Substitutions in a nanobody designed against Pcc1

The target is the transcription factor Pcc1 from Oomycota, or possibly one domain of it.

Target sequence: MTSSTTHPFECEICLTFPEEVDAQYVLQTLEVDDELQPDKIHRTLAVKGTELHVHFEATEIRLLRAAVSSFYDMGVLAARTLLEFKE

Starting nanobody, numbered sequentially along the chain: EVQLVESGGGLVQAGGSLRLSCAASGRGLRIHLVGWFRQAPGKERTFVARILWRGDSTYYADSVKGRFTISRDNAKNTVYLQMNSLKPEDTAIYYCAASAKLLGEPLGTYWGQGTQVTVSS

A model of the two together, with the target as the first chain:
């Protein structure tokens, strides 16, 4: 992970789920629309146990803010789906 | 439009086996999670098993662990439920459901019409 003068705006997010499969599901749904522009915004996703770790870095604060907002919007949809696929 | 079609149901003696299939189709369909559910007469629909579309992550209801196996064939957009050591209590309509994204649409949940499994004692 690099934080350089070209990507000075950063954000770290950690979401915790009941099971590892839930975290993996959310990670996979977020990867489907990999439309990130690597020269302007970079997103790293990793599952560690039941936690989804997300790192954003961007050239502009507006891009960072939009990426974080979109992440939560998509995350809510994925979480609602998980409720349908459980006992 | 997303379509899920279950097949492989039927009548089987207790102790027997059946393999259910759930074939998914839709233009630009990207599947993330597939689950099997079942509904016995007069009862609520209950979870049976689920599988992530990528990786080997599966999860089973306690009542079917060790007897049922969920698997997938990504090339055919198909999920299977291998049901072994069947009991009369397994008698139900079996439904598949998928969490999937259709091109240009938000993430959604889609259900098949069901296939009947009847286990005679």
């Amino acid at each position: 992970m690099t934080s350089s003068t070209t990507h000075p705006f950063e954000c770290e997010i950690c979401l915790t789920f009941p099971e590892e499969v839930d975290a993996q599901y959310v990670l996979q749904t977020l990867e489907v629309d990999d439309e990130l522009q690597p020269d302007k915004i970079h997103r790293t996703l990793a599952v560690k146990g039941t936690e989804l770790h997300v790192h954003f870095e961007a050239t502009e604060i507006r891009l960072l803010r939009a990426a974080v907002s979109s992440f939560y919007d998509m995350g809510v949809l994925a979480a609602r789906t998980l409720l349908e696929f459980k006992e | 439009e997303v379509q899920l079609v279950e097949s492989g149901g039927g009548l089987v003696q207790a102790g027997g086996s059946l393999r259910l299939s759930c074939a998914a189709s839709g233009r630009g369909l990207r599947i993330h999670l597939v689950g099997w559910f079942r509904q016995a007469p007069g009862k609520e629909r209950t979870f049976v098993a689920r599988i992530l579309w990528r990786g080997d992550s599966t999860y089973y209801a306690d009542s079917v662990k060790g007897r049922f196996t969920i698997s997938r064939d990504n090339a055919k957009n198909t999920v299977y439920l291998q049901m072994n050591s069947l009991k009369p209590e397994d008698t139900a309509i079996y439904y598949c459901a998928a969490s999937a994204k259709l091109l240009g649409e938000p993430l959604g949940t889609y259900w098949g019409q069901g296939t009947q499994v009847t286990v005679s004692s």

All structures and binding effects described here are computer predictions, not laboratory measurements.

1. Applied to this binder, L33F+S99M is predicted to be detrimental to binding. In the starting design, binder L33 in CDR1 and S99 in CDR3 both rest against target Y25 and F85, and S99 also hydrogen-bonds to Y25. Both replacements are larger, and methionine has no hydroxyl. The mutant has no reliable modelled pose, and the loss cannot be assigned to either substitution. The starting design remains the current lead.

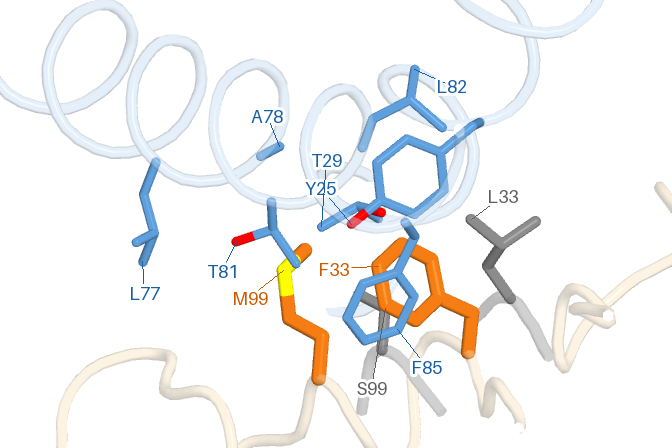
S99M and L33F near target Y25, T81, L82 and F85, with old side chains in gray, new ones in orange and target residues in blue. Here and below, any dashes link polar atoms that lie close in one sampled model; the discussion ignores those that don't recur across predictions.

2. The R50V+R54K variant is expected to bind less tightly than the current lead. Both CDR2 arginines form salt bridges, R50 with target D22 and R54 with target E31, and R50 also hydrogen-bonds to the backbone of target F85. Valine can make neither of R50's bonds, while lysine keeps a charge with shorter reach. With no dependable pose, their separate effects are unknown, and both are dropped.

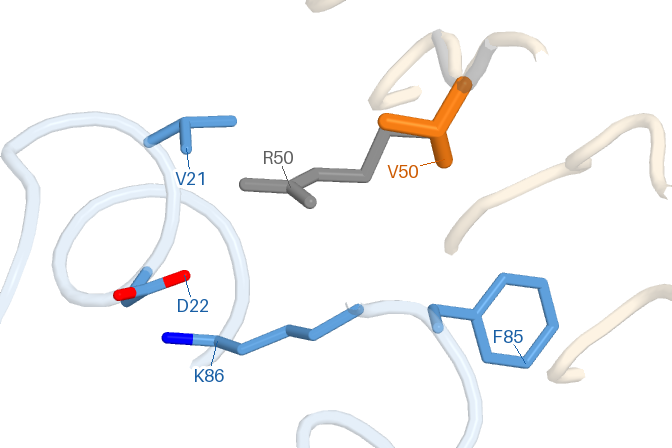
R50V laid onto the earlier pose, with target V21, D22, F85 and K86.

3. L107M makes predicted binding weaker. Binder L107, in CDR3, lies on a largely nonpolar helical patch formed by target T29, L77 and A78. Methionine is also hydrophobic, but its flexible, unbranched chain may fit this patch less snugly. The mutant cannot be placed with confidence, so that remains an inference. Leucine stays.

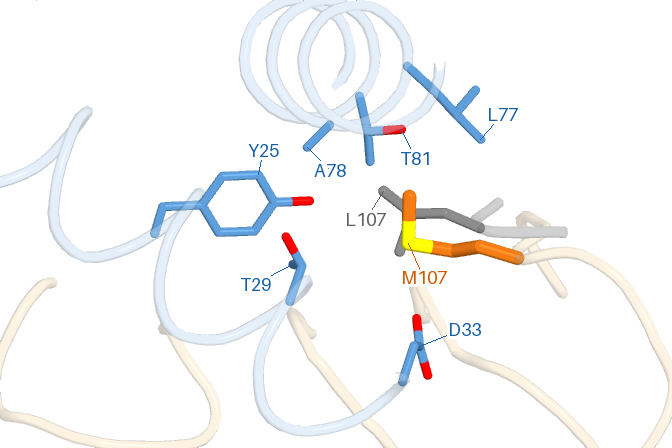
L107M with target T29, L77, A78 and neighboring residues.

4. According to the prediction, R54E leaves the binder holding the target more tightly. This charge reversal in CDR2 gives up the salt bridge with target E31, and the glutamate settles against target Q28 instead. The contacts do not readily explain the gain, but they suggest that a modelled salt bridge can be dispensable. R54E becomes part of the current lead.

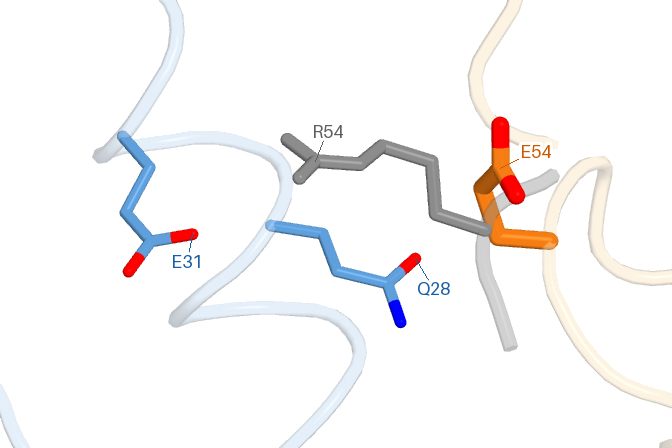
R54E with target Q28 and E31.

5. G35L+R50A is predicted to be highly detrimental to binding. In the current lead, binder G35 in CDR1 only grazes target F85, while binder R50 now lies against that ring. Leucine could crowd the space that glycine leaves open, and alanine removes most of the arginine's contact surface. Either could be responsible, since no trustworthy pose emerges. Neither is kept.

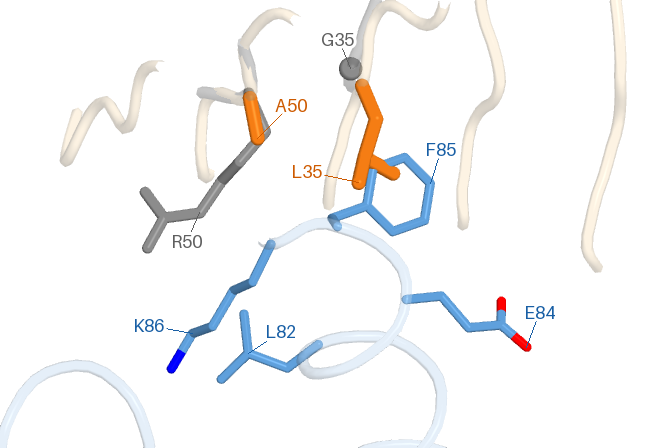
G35L and R50A laid onto the earlier pose, with target L82, E84, F85 and K86.

6. The K101R variant is expected to bind about as well as the current lead. Binder K101, in CDR3, forms a salt bridge with target D33, and arginine forms the same bridge. Either long, positively charged side chain appears able to serve this acid. The current lead keeps its lysine.

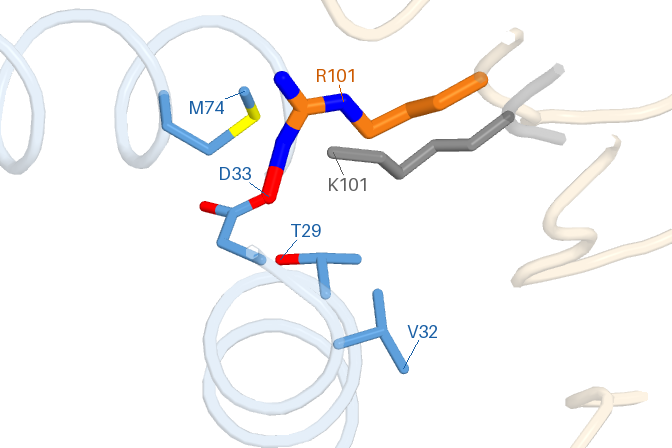
K101R with target T29, V32, D33 and M74.

7. L33I+T109E makes predicted binding much weaker. Binder L33 contacts target Y25 and F85, and binder T109, in CDR3, also touches F85. Isoleucine moves the branch point closer to the backbone, while glutamate brings a negative charge near target E84. Poor fit and repulsion are both plausible, but no convincing pose is available to tell them apart. The pair is discarded.

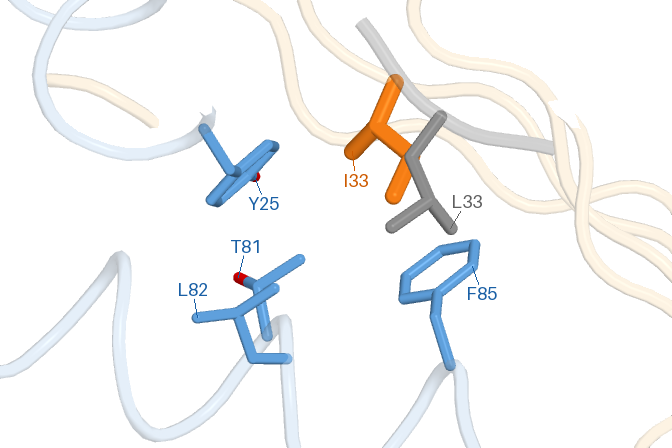
L33I with target Y25, T81, L82 and F85.

8. In the model, L52F+L107H leaves the binder holding the target about as tightly as before. At CDR2 position 52, phenylalanine extends leucine's contact with target Y25 to V21 and L82. Binder H107 keeps target L77, exchanges T29 and A78 for M74, and hydrogen-bonds to target D33. Meanwhile, binder K101 loses its salt bridge to that same aspartate. Gains and losses may cancel, and the current lead is unchanged.

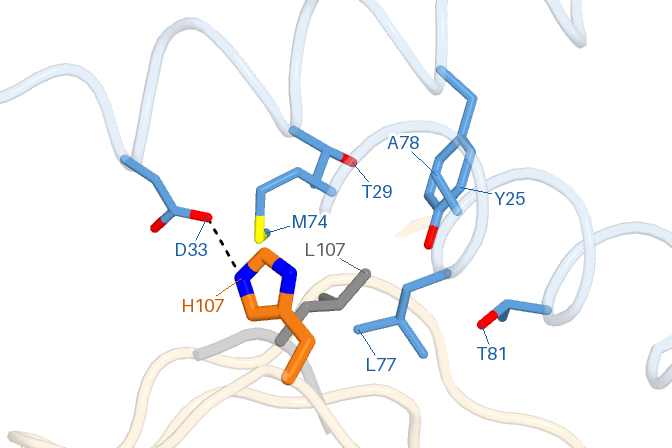
L107H with target T29, D33, M74, L77 and A78.

9. Applied to the current lead, S99V is predicted to be highly detrimental. The hydroxyl of binder S99 hydrogen-bonds to target Y25, and valine offers only carbon in its place. The mutant has no reliable pose. Because this is a single substitution, it points directly to position 99, with the missing hydrogen bond a likely cause. Serine is retained.

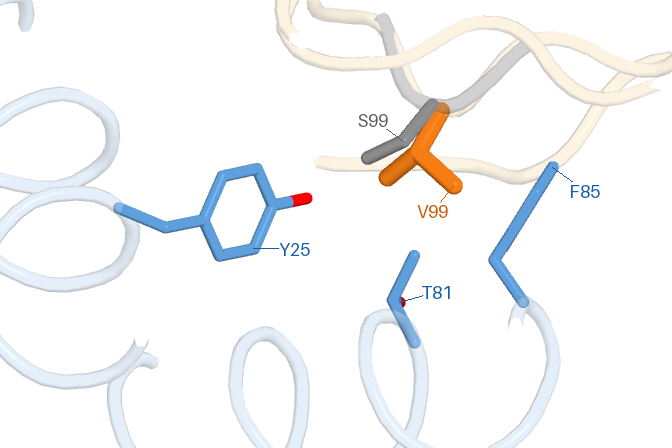
S99V laid onto the earlier pose, with target Y25, T81 and F85.

10. The T109A variant is expected to bind far less tightly than the current lead. Binder T109 sits against target F85 and, in the starting design, also hydrogen-bonds to target E84. Alanine lacks both the hydroxyl and the branching methyl group, and the complex can no longer be modelled with confidence. Threonine's shape, its polarity or both may matter here, and it stays.

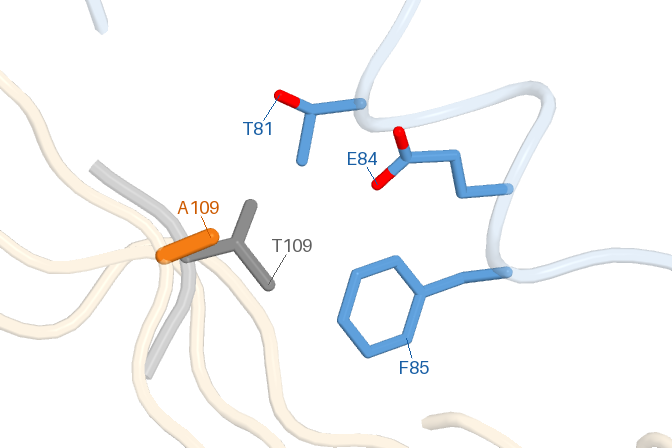
T109A laid onto the earlier pose, with target T81, E84 and F85.

11. E54Y makes predicted binding essentially no different. Binder E54 lies against target Q28, whereas tyrosine touches target V32. That such different side chains fare alike suggests the earlier gain at this position owes more to removing arginine than to adding a negative charge. Glutamate remains in the current lead.

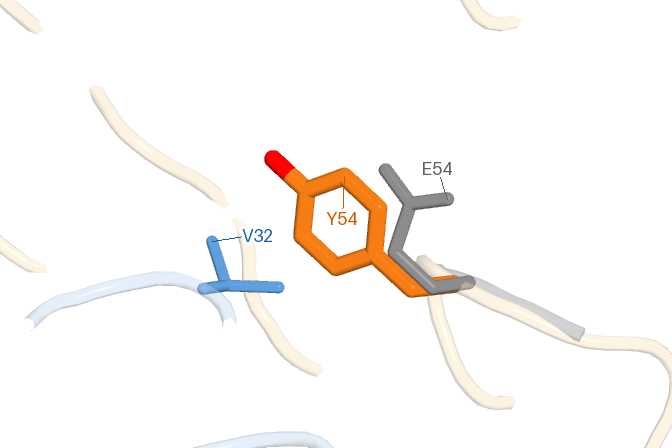
E54Y beside target V32, with the old binder laid onto the new pose.

12. By prediction, H32F+K101R leaves the binder gripping the target more tightly. In CDR1, phenylalanine keeps histidine's contacts with target Y25, T29 and V32 and adds Q28. Binder R101 preserves the salt bridge with target D33 and also leans on target V32. Elsewhere, binder S99 packs against target Y25, and binder T109 regains its hydrogen bond to target E84. Since K101R alone is neutral, the more hydrophobic ring is the likelier contributor, though the two may cooperate. Both enter the current lead.

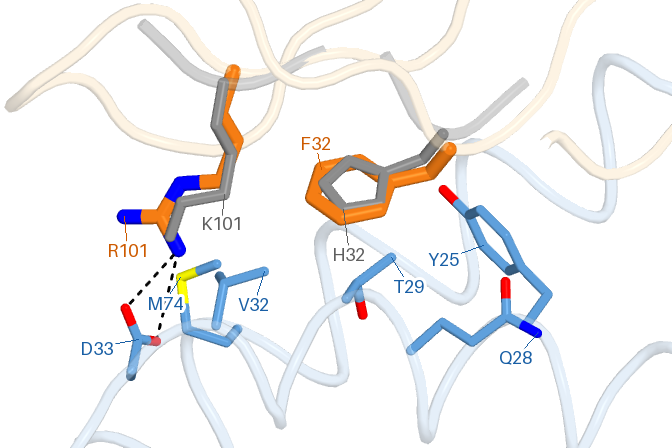
H32F and K101R with target Y25, Q28, T29, V32 and D33.

13. L103Y is predicted to be neutral for binding. Neither leucine nor tyrosine at this CDR3 position makes a persistent contact with the target in these models. A larger ring and an added hydroxyl presumably offer little without a partner, and the substitution is not carried forward.

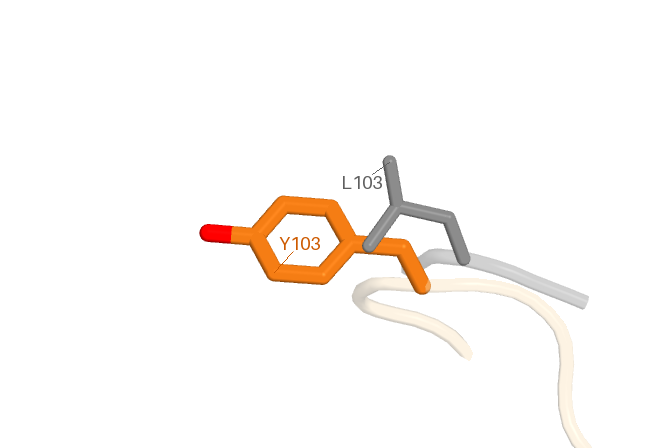
L103Y, with no target residue close enough to be drawn.

14. The S99T variant is expected to bind more tightly than the current lead. Threonine keeps serine's hydrogen bond and packing with target Y25 and, with one extra methyl group, also reaches target T81 and F85. Nearby, binder L107 gains contact with target T81, and binder T109 with target E84. Valine has nearly the same shape yet fares badly, which suggests that the added bulk helps only when the hydroxyl is preserved. S99T joins the current lead.

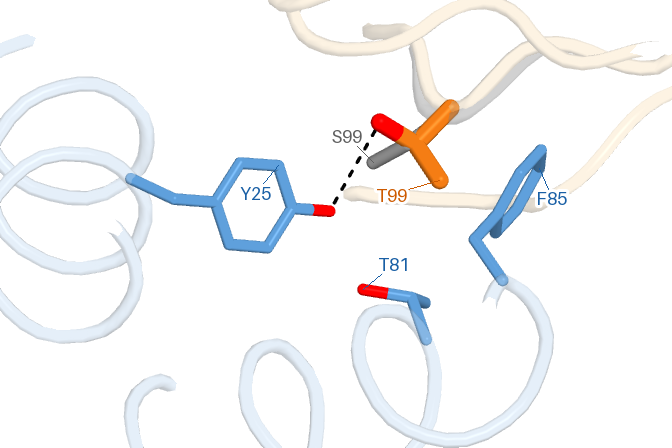
S99T with target Y25, T81 and F85.

15. S57V+L107F leaves predicted binding about the same. In CDR2, valine turns serine's glancing touch on target V21 into a packing contact, while binder F107 covers the same target residues as leucine: T29, L77, A78 and T81. Binder R50 regains its hydrogen bond to the backbone of target F85, and binder L52 and E54 gain contact with target Q28. These additions bring no clear net benefit, and neither substitution is adopted.

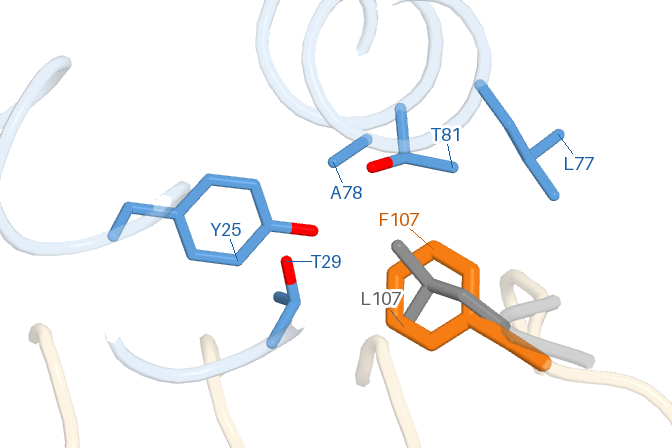
L107F with target Y25, T29, L77, A78 and T81.

16. In the prediction, F32L+T109H leaves the binder holding the target far less tightly. Leucine replaces a flat ring that spans target Y25, Q28, T29 and V32. Histidine puts a bulkier group where binder T109 hydrogen-bonds to target E84 and rests on E84 and F85. No credible pose results, and either change could be responsible. The current lead stands.

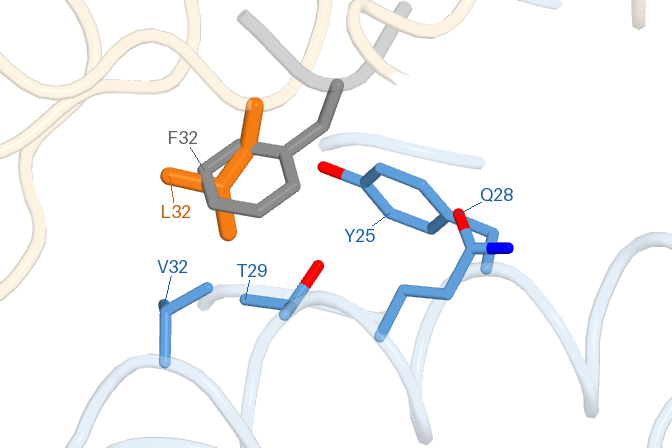
F32L with target Y25, Q28, T29 and V32.

17. Applied to the current lead, F32Y+L107I is predicted to be detrimental. Binder Y32 keeps target Y25, Q28 and T29 but loses V32. Binder I107 retains only target T29, giving up L77, A78 and T81, and binder T109 loses its hydrogen bond and packing with target E84. The pattern suggests that CDR3 sits less closely on the target, although neither substitution is tested alone. Both are rejected.

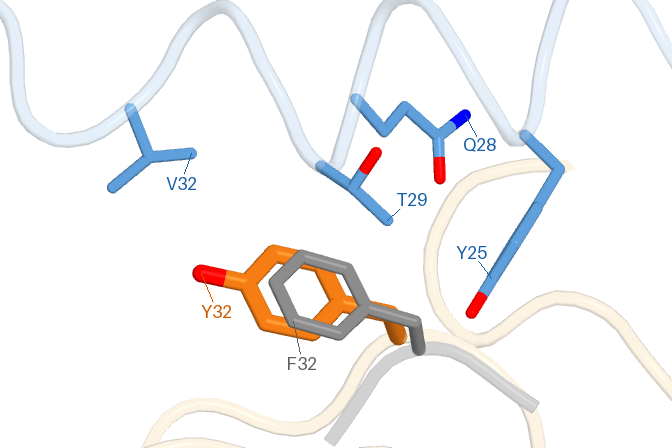
F32Y with target Y25, Q28, T29 and V32.

18. The L29F+L33F variant is expected to bind more tightly than the current lead. Binder position 29, in CDR1, has no lasting target contact before or after. Binder F33 keeps leucine's contacts with target Y25 and F85 and adds L82. Binder R30 gains a salt bridge with target E31, binder A61 meets target E87, and binder R101 reaches target T29, while binder T109 loses its packing on target E84. F33 may fill the hydrophobic site better and F29 may reshape the loop, but their shares are unresolved. The result also suggests that the first mutant's loss stems from S99M, though the background differs. Both substitutions enter the current lead.

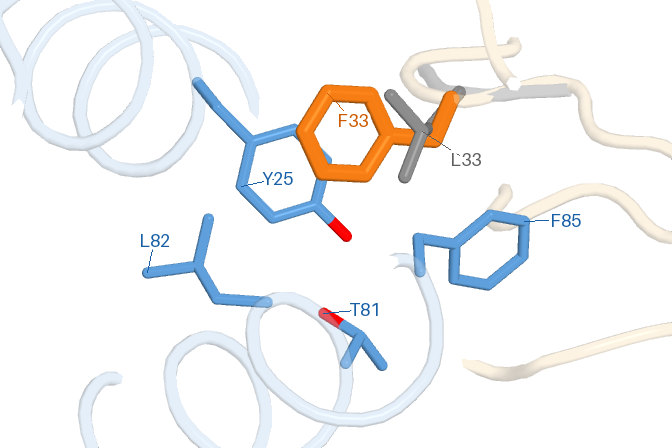
L33F with target Y25, T81, L82 and F85.

19. T99I makes predicted binding much weaker. Binder T99 hydrogen-bonds to target Y25 while nestling against target Y25, T81 and F85. Isoleucine keeps the branching but is larger and has no hydroxyl, and the mutant yields no dependable pose. As with valine, a purely hydrophobic side chain seems unable to replace the polar contact. Threonine stays.

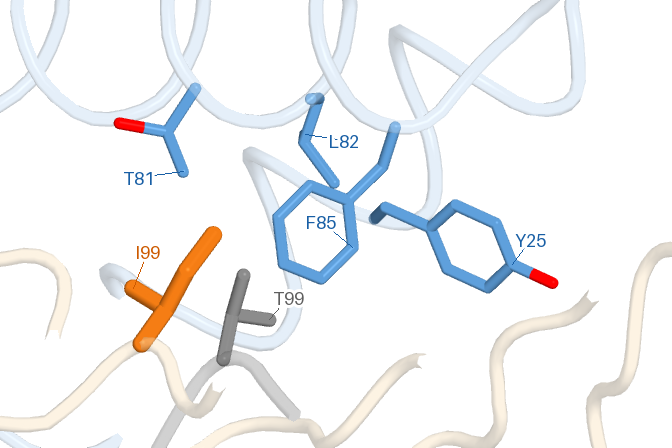
T99I with target Y25, T81, L82 and F85.

The best design overall carries L29F+H32F+L33F+R54E+S99T+K101R. It is predicted to bind far better than the starting nanobody, with a confidently modelled interface.

Final sequence: EVQLVESGGGLVQAGGSLRLSCAASGRGFRIFFVGWFRQAPGKERTFVARILWEGDSTYYADSVKGRFTISRDNAKNTVYLQMNSLKPEDTAIYYCAATARLLGEPLGTYWGQGTQVTVSS

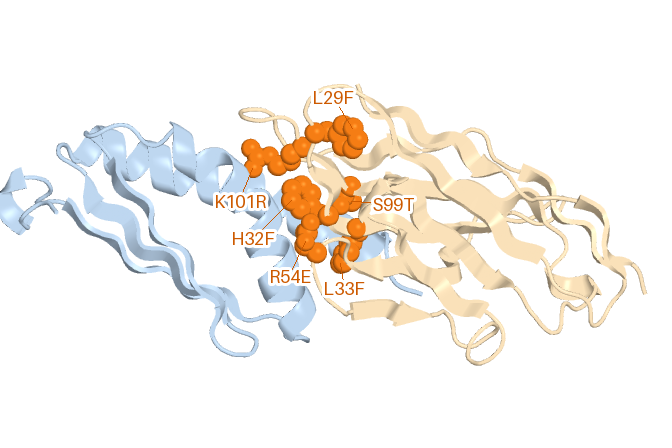
The final complex, with the target in pale blue, the binder in pale orange and the side chains that differ from the start as orange spheres.

The predictions favor a binder that encloses two aromatic residues of the target, Y25 and F85. Binder F33 and T99 touch both. Binder R50, A97, T109 and the framework residues F37 and F47 complete the surroundings of F85, while binder F32 covers the helical face running from target Y25 to V32. Phenylalanine is the favored residue at binder positions 32 and 33, although both arrive with a partner substitution.

The clearest predicted preference is for small hydroxyl-bearing side chains in CDR3: threonine, or less favorably serine, at 99 to bond with target Y25, and threonine at 109 beside target E84 and F85. Lysine or arginine at binder 101 suits target D33. Leucine at binder 107 suits the patch around target A78 and T81, with phenylalanine and histidine tolerated in paired substitutions. At binder 54, glutamate is preferred to arginine, and tyrosine does about as well.

The predictions argue against purely hydrophobic side chains at binder 99, replacing T109, and methionine at 107. They also counsel caution over removing R50 or placing isoleucine at 33 or 107, changes seen only in pairs that fare worse. Extra contacts alone do not ensure better predicted binding, and the models favor added packing that preserves the hydrogen bonds to target Y25 and E84.